# Antibody Fv substitutions against a putative Se/S carrier protein-like domain

The target is the putative Se/S carrier protein-like domain-containing protein of Enterococcus malodoratus.

Target sequence, possibly a single domain of the protein: MQTYGVALFYSTREAMKAEKIAKEAQLAVRIIPTPEKIHASCGFSLKYPLNEEDSLSSLLAEGEIASEGFYHAIQEGLKTEYTLIQKG

Starting Fv, with the heavy and light chains each numbered sequentially: VH: EVQLVESGGGVVQPGGSLRLSCAASGFDFSPYRMSWIRQAPGKGLEWVSGIIGPLDLEYYRDSVKGRFTISRDNSRKTLYLQMNSLRAEDTAVYYCARRKLGKDGGFGLDYWGQGTTVTVSS VL: DIVMTQTPLSLPVTPGEPASISCRSNQDIRDRFGNNRLEWYLQKPGQSPRLLIYKVSNRASGVPDRFSGSGAGTDFTLRISRVEAEDVGVYYCMQLHGRYLTFGQGTKVDIK

All structures and statements about binding here come from prediction, and none has been measured.

## Light F33M

Light F33, in CDR-L1, rests against target E53 and S57 on a helix and target F70, I85 and Q86 on the neighbouring strands. Replacing it with methionine is predicted to destabilize the complex, so the starting design stays the running best.

The mutant cannot be placed reliably on the target, which leaves its contacts unknown. Methionine is hydrophobic but narrow and flexible, and it probably fills this patch less well than a rigid, flat ring.

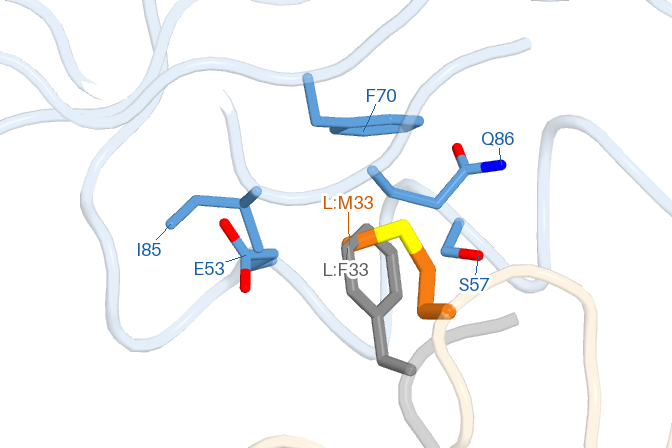
Light F33M with target E53, S57, F70, I85 and Q86; in the close-ups, the old side chain is gray, the new one orange and the target's residues blue. These views use one predicted model apiece and draw its polar contacts as dashes; the description keeps to bonds found in a majority of the models.

## Heavy S30T, heavy L55I and light F33E

Heavy S30 in CDR-H1 has no consistent target contact, heavy L55 in CDR-H2 leans on target I21, and light F33 covers the patch around target F70. The mutant ranks lower than the running best and is dropped.

No dependable pose emerges. Light F33E is a plausible cause, since it brings a negative charge to a partly hydrophobic site beside target E53, but the heavy-chain substitutions may contribute too.

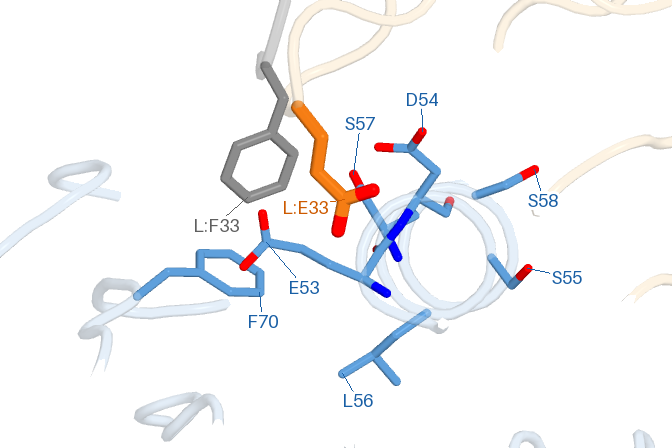
Light F33E, laid onto the earlier design's pose, with target E53, D54, S57 and F70 among the residues drawn.

## Heavy P31Y, heavy G102S and light R32T

Heavy P31 grazes target E24 and Q26, and the backbone of heavy G102 in CDR-H3 hydrogen-bonds to target S55. Light R32 lies along target F70 and Q86 and hydrogen-bonds to target S67 and the backbone of target G88. The calculation disfavors this combination, and the running best is unchanged.

The binding mode becomes uncertain. Threonine is probably too short to reach the arginine's partners, while replacing a proline and a glycine could reshape both heavy-chain loops. These effects cannot be separated.

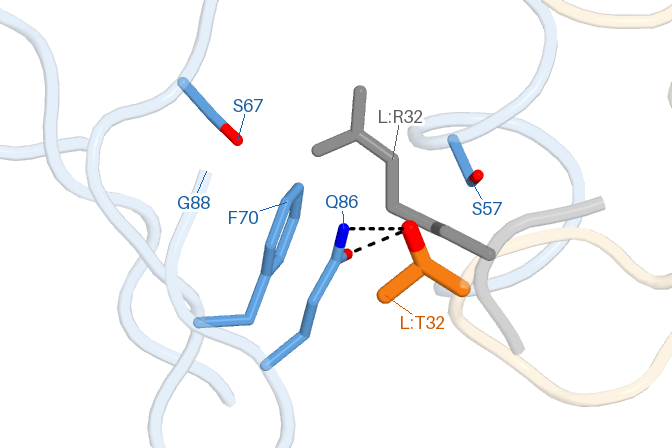
Light R32T with target S57, S67, F70, Q86 and G88.

## Heavy R99N, heavy G102N and light F33L

Heavy R99 in CDR-H3 forms a salt bridge with target E62, heavy G102 bonds through its backbone to target S55, and light F33 sits against target F70 and its neighbours. The modelled interaction gets weaker, so none of these substitutions is kept.

There is no trustworthy pose to inspect. Asparagine at heavy 99 cannot supply the charge for a salt bridge, and leucine at light 33 lacks the aromatic face. Either loss, or that of the flexible glycine, could account for the result.

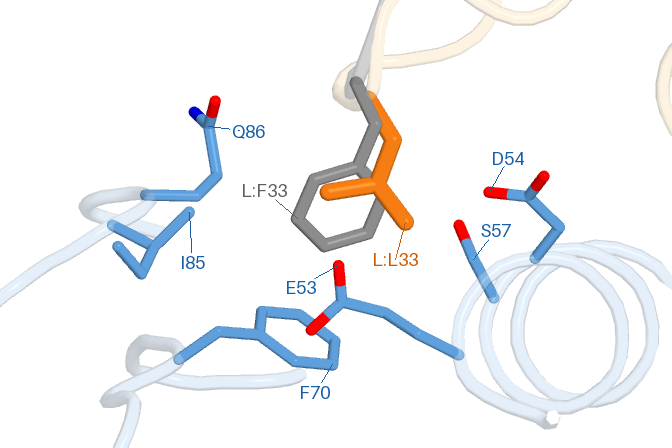
Light F33L, laid onto the earlier design's pose, with target E53, D54, S57, F70, I85 and Q86.

## Heavy D28G, light R37G and light G98P

Heavy D28 has no regular partner on the target. Light R37 in CDR-L1 just reaches target S58, and light G98 in CDR-L3 brushes target A61 and E62. This mutant ranks lower, leaving the starting design in place.

Its position on the target is unresolved, and such faint original contacts do little to explain why. Every substitution adds or removes a glycine, so altered loop shape is one possibility.

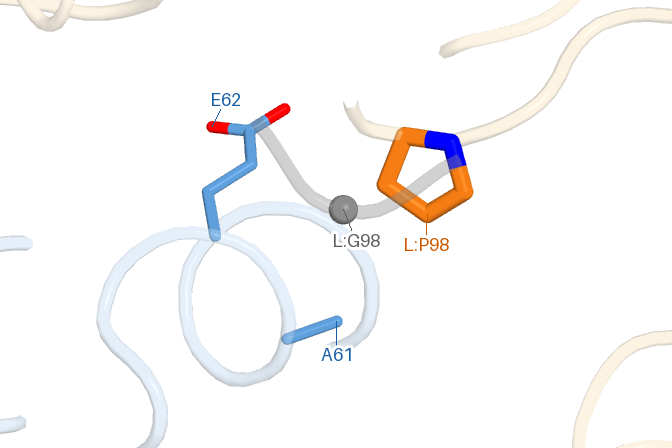
Light G98P with target A61 and E62.

## Heavy G105S

Heavy G105, in CDR-H3, touches the target only through a backbone hydrogen bond to target S55. Serine here is predicted to stabilize the complex, and the mutant becomes the running best.

Heavy S105 keeps that bond, adds one to the backbone of target A25 and nestles against target L59. The surrounding loop adjusts: heavy G102 switches from target S55 to the backbone of target A25, the heavy K103 backbone bonds to target S55, and heavy F107 moves from target S55 and L59 to D54. A small hydroxyl side chain seems to suit this space, linking two target helices without crowding them.

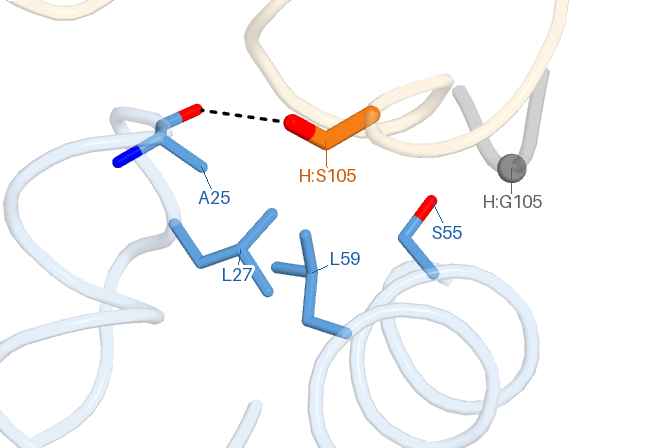
Heavy G105S, with the old binder laid onto the new pose, beside target A25, L27, S55 and L59.

## Heavy R33P, heavy L101I and light R32L

In the running best, heavy R33 lies against target L59 and forms a salt bridge with target E62. Heavy L101 contacts target A25 and Q26. Light R32 touches target Q86 and hydrogen-bonds to target S67 and the G88 backbone. The calculation favors the mutant, and all three substitutions carry forward.

Heavy P33 only skims target L59 and E62, heavy I101 settles against target S55 and L59, and light L32 meets target F70. CDR-H1 also engages, with heavy D28 hydrogen-bonding to target Q26 and heavy P31 resting on target A25 and Q26. Closer nonpolar packing may outweigh the lost polar bonds, though no single substitution can be credited.

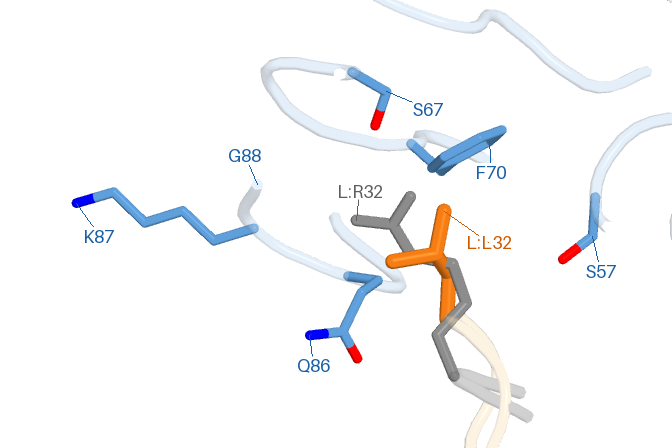
Light R32L with target S57, S67, F70, Q86, K87 and G88.

## Light R37F

Light R37 now sits against target S58, on the helix that also carries target D54. With phenylalanine in its place, the modelled interaction gets much weaker, and the substitution is rejected.

The prediction no longer settles on a pose. Arginine offers a positive charge and hydrogen-bond donors to this polar, acidic surface. A rigid nonpolar ring offers neither, which likely explains the loss.

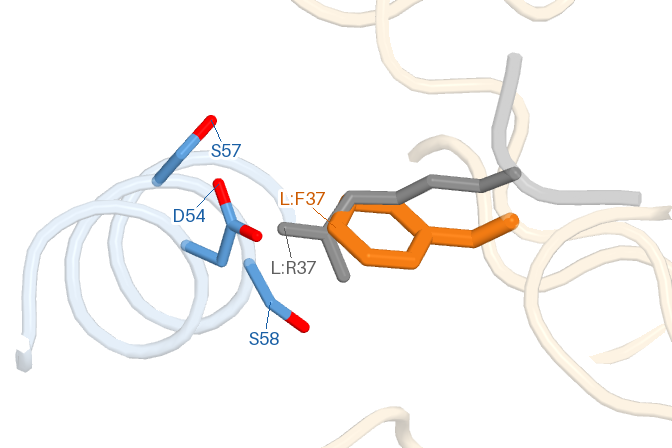
Light R37F with target D54, S57 and S58.

## Light L32D

Light L32 makes a hydrophobic contact with target F70. Aspartate at this position is predicted to destabilize the complex severely, so leucine stays.

No reliable placement is found. A short carboxylate is a poor partner for an aromatic face and adds negative charge near an already acidic surface. Leucine and the original arginine both have longer stretches of hydrocarbon, which may be what this site needs.

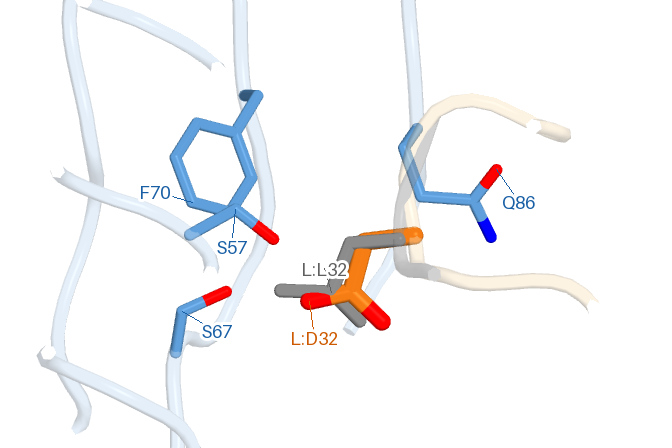
Light L32D, laid onto the earlier design's pose, with target S57, S67, F70 and Q86.

## Heavy I52Y, heavy P54R and heavy I101T

In CDR-H2, heavy I52 touches target I21 and E62, and heavy P54 touches target E24. Heavy I101 lies on target S55 and L59. The mutant ranks far below the running best and is discarded.

Its pose is too uncertain to read. Tyrosine may crowd the target helices, losing the proline may loosen CDR-H2, and threonine gives target L59 less nonpolar surface. Any attraction between the new arginine and target E24 appears insufficient to compensate.

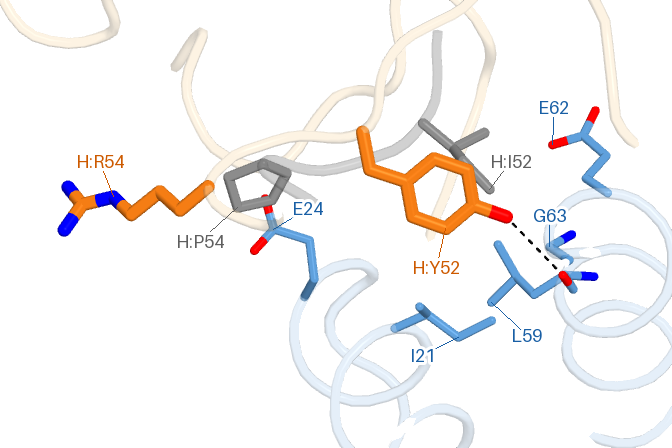
Heavy I52Y and heavy P54R with target I21, E24, L59, E62 and G63.

## Heavy S30H

Heavy S30 sits at the rim of the interface, in faint contact with target E24 and Q26. Histidine is disfavored by the calculation, and serine is retained.

Heavy H30 only grazes target E24. Farther away, heavy L57 loses its packing with target I21, as does heavy Y59 with target E62. The larger side chain may nudge the heavy chain out of position, but the local contacts give no clear explanation.

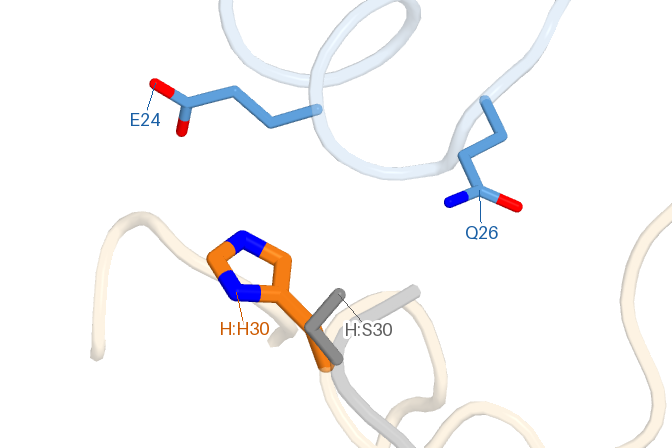
Heavy S30H with target E24 and Q26.

## Heavy I52L, light L96N and light L101R

Heavy I52 contacts target I21 and E62, whereas light L96 and light L101, both in CDR-L3, have no steady target partner. The modelled interaction gets stronger, making this mutant the running best.

Heavy L52 trades target I21 for L59 and stays against target E62. Light N96 still makes no regular contact, while light R101 forms a new salt bridge with target E62. That bridge is an appealing explanation, since target E62 lost a positive partner with heavy R33P. The substitutions arrive together, however, so their shares are unknown.

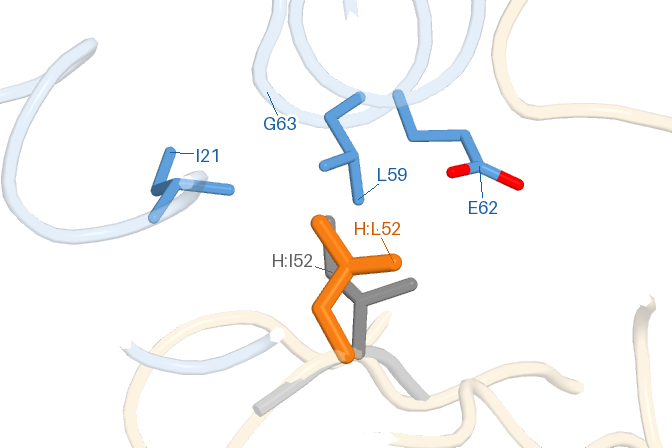
Heavy I52L with target I21, L59, E62 and G63.

## Heavy L57I, light D31G and light R37F

Heavy L57 lightly touches target I21 and G63. Light D31 sits close to the like charge of target D54, and light R37 now hydrogen-bonds to target S58 as well as lying against it. The combination ranks lower and is not carried forward.

Heavy I57 rests on target G63, but light G31 and light F37 make no lasting contact. CDR-H3 gains contacts with target A25, Q26 and S55, while heavy D28 and P31 lose their hold around target Q26. Removing the repulsion at light 31 may help, but apparently too little to offset these losses and the missing arginine.

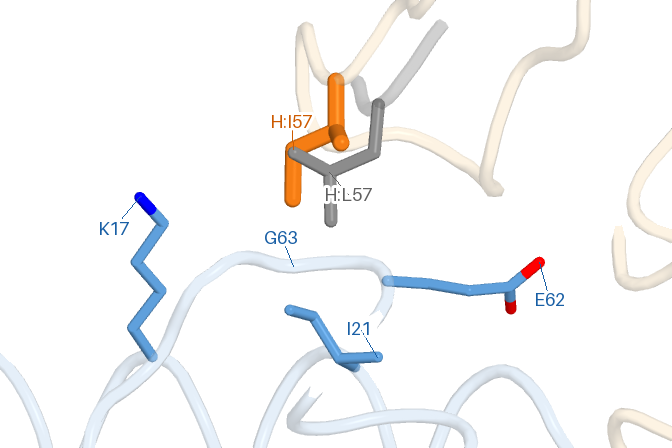
Heavy L57I with target K17, I21, E62 and G63.

## Heavy D56S, heavy G102Y and light F33V

Heavy D56 has no stable target contact, heavy G102 makes a backbone hydrogen bond to target S55, and light F33 lies on target E53, S57 and F70. The calculation strongly disfavors the mutant, so the running best stands.

The pose shifts. Heavy Y102 keeps the backbone bond, spreads across target A25, S58, L59 and E62, and hydrogen-bonds to that glutamate. Light V33 keeps the ring's partners with a smaller side chain, and heavy S56 remains unengaged. Heavy D28 and P31 again lose their contacts. The tyrosine may wedge the Fv out of its seat, or valine may underfill its patch; either way, new contacts need not mean a better fit.

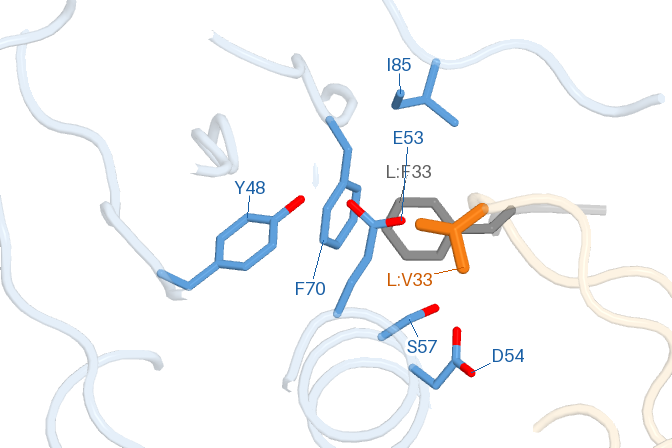
Light F33V with target Y48, E53, D54, S57, F70 and I85.

## Heavy R99Y, light L32Y and light F33Y

Heavy R99 forms a salt bridge with target E62, and light L32 and F33 both lean on target F70. Tyrosine at all three positions is predicted to destabilize the complex greatly, and the mutant is set aside.

The model yields no credible pose. The heavy-chain substitution removes a charge pair, while adjacent tyrosines in CDR-L1 may be too bulky or polar for their site. The effect of light F33Y alone remains unknown.

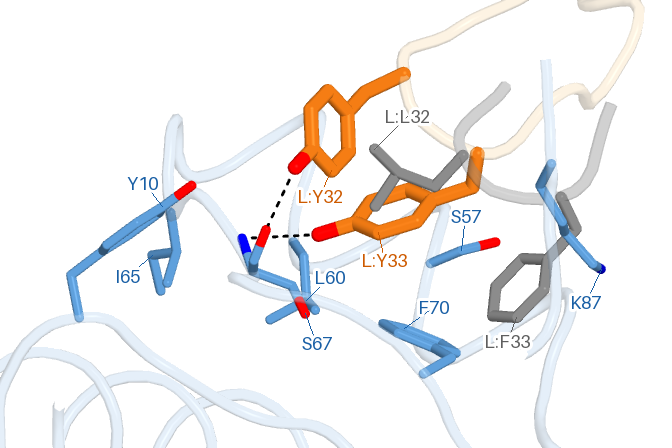
Light F33Y and light L32Y with target Y10, S57, L60, I65, S67, F70 and K87.

## Heavy Y59N, heavy K103Q and light R37F

Heavy Y59 lies against target E62 and hydrogen-bonds to it, heavy K103 touches target N51, and light R37 bonds to target S58. This mutant ranks far lower, and nothing from it is kept.

Heavy N59 bonds to the backbone of target E62 but lacks the ring's packing. Heavy Q103 moves to target E52, and light F37 scarcely reaches target D54. Heavy I101 also leaves target S55 and L59, and heavy D104 loses its backbone bond to target N51. Removing two positive charges facing an acidic surface probably hurts, consistent with the earlier result for light R37F alone.

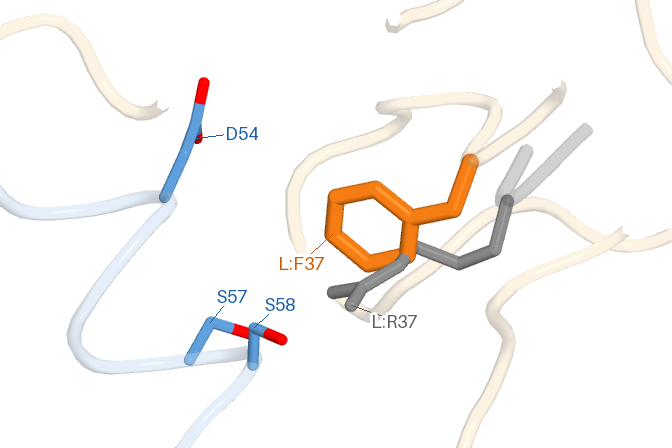
Light R37F with target D54, S57 and S58.

## Heavy S30H, heavy P31E and light R99Y

Heavy S30 just meets target Q26, and heavy P31 rests on target A25 and Q26. Light R99 in CDR-L3 lies along target E62 and E64, hydrogen-bonding to the backbone of the former and forming a salt bridge with the latter. The modelled interaction weakens sharply, so the running best holds.

The binding mode cannot be established. Tyrosine cannot replace the salt bridge, and glutamate at heavy 31 could be repelled by target E24. Heavy S30H, disfavored alone in an earlier background, may add to the loss.

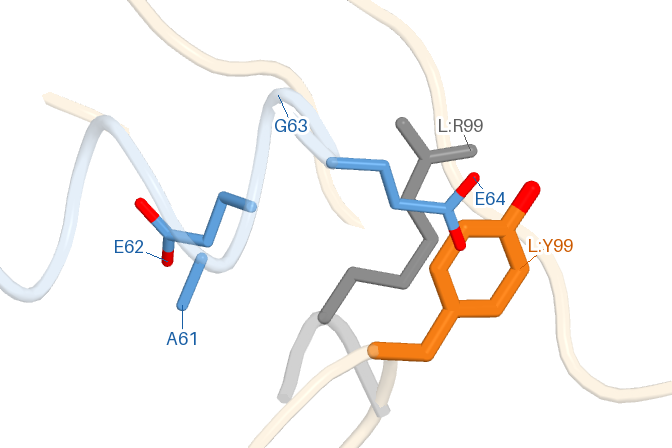
Light R99Y, laid onto the earlier design's pose, with target A61, E62, G63 and E64.

## Heavy P33E

Heavy P33 has no steady target contact in the running best. Glutamate here is predicted to destabilize the complex, and proline is kept.

Heavy E33 lands near target E62, putting like charges together. Heavy L57 and light L32 gain contacts, but heavy L52 loses target E62, heavy D28 loses target Q26 and heavy P31 loses target A25. Repulsion is the likely cause, since both a positive arginine and a neutral proline are accommodated at this position.

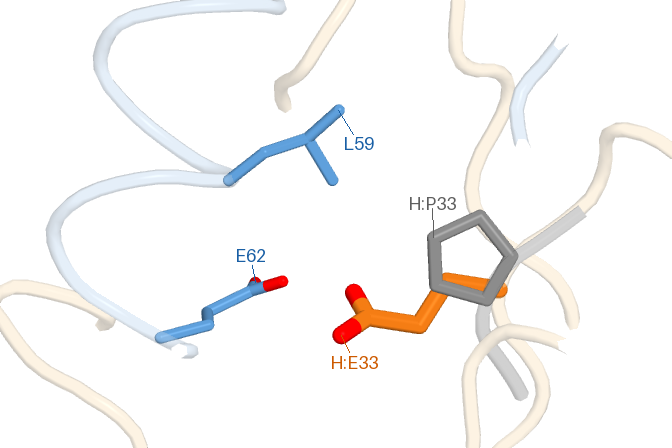
Heavy P33E with target L59 and E62.

## The final design

The best design overall carries heavy R33P, I52L, L101I and G105S, together with light R32L, L96N and L101R. It ranks far higher than the start, and its predicted interface is moderately confident.

Final sequence: VH: EVQLVESGGGVVQPGGSLRLSCAASGFDFSPYPMSWIRQAPGKGLEWVSGILGPLDLEYYRDSVKGRFTISRDNSRKTLYLQMNSLRAEDTAVYYCARRKIGKDSGFGLDYWGQGTTVTVSS VL: DIVMTQTPLSLPVTPGEPASISCRSNQDIRDLFGNNRLEWYLQKPGQSPRLLIYKVSNRASGVPDRFSGSGAGTDFTLRISRVEAEDVGVYYCMQNHGRYRTFGQGTKVDIK

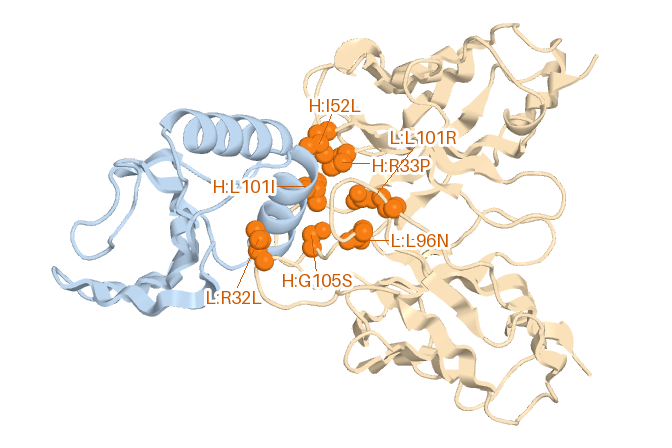
The whole final complex, with the target pale blue, the binder pale orange and side chains that differ from the start as orange spheres.

## What this target wants from a binder

The predictions favor positive charge facing the target's acidic helix and the loop after it. Heavy R99 and light R101 pair with target E62, light R99 with target E64, and light K55 with target D54. Light R37 hydrogen-bonds to target S58, and heavy Y59 to target E62.

They also favor well-fitted nonpolar side chains: light L32 and F33 on target F70, and heavy L52 and I101 on target L59. Heavy D28 and P31 hold the edge at target Q26. In CDR-H3, small residues fare best, with glycine at heavy 102 and serine at heavy 105, although the serine's direct contacts do not persist in the final model.

The clearest things to avoid, each disfavored on its own, are an acid at light 32 or heavy 33, phenylalanine at light 37, methionine at light 33 and histidine at heavy 30. Adding bulky aromatics elsewhere also ranks lower, though that evidence comes only from combined substitutions.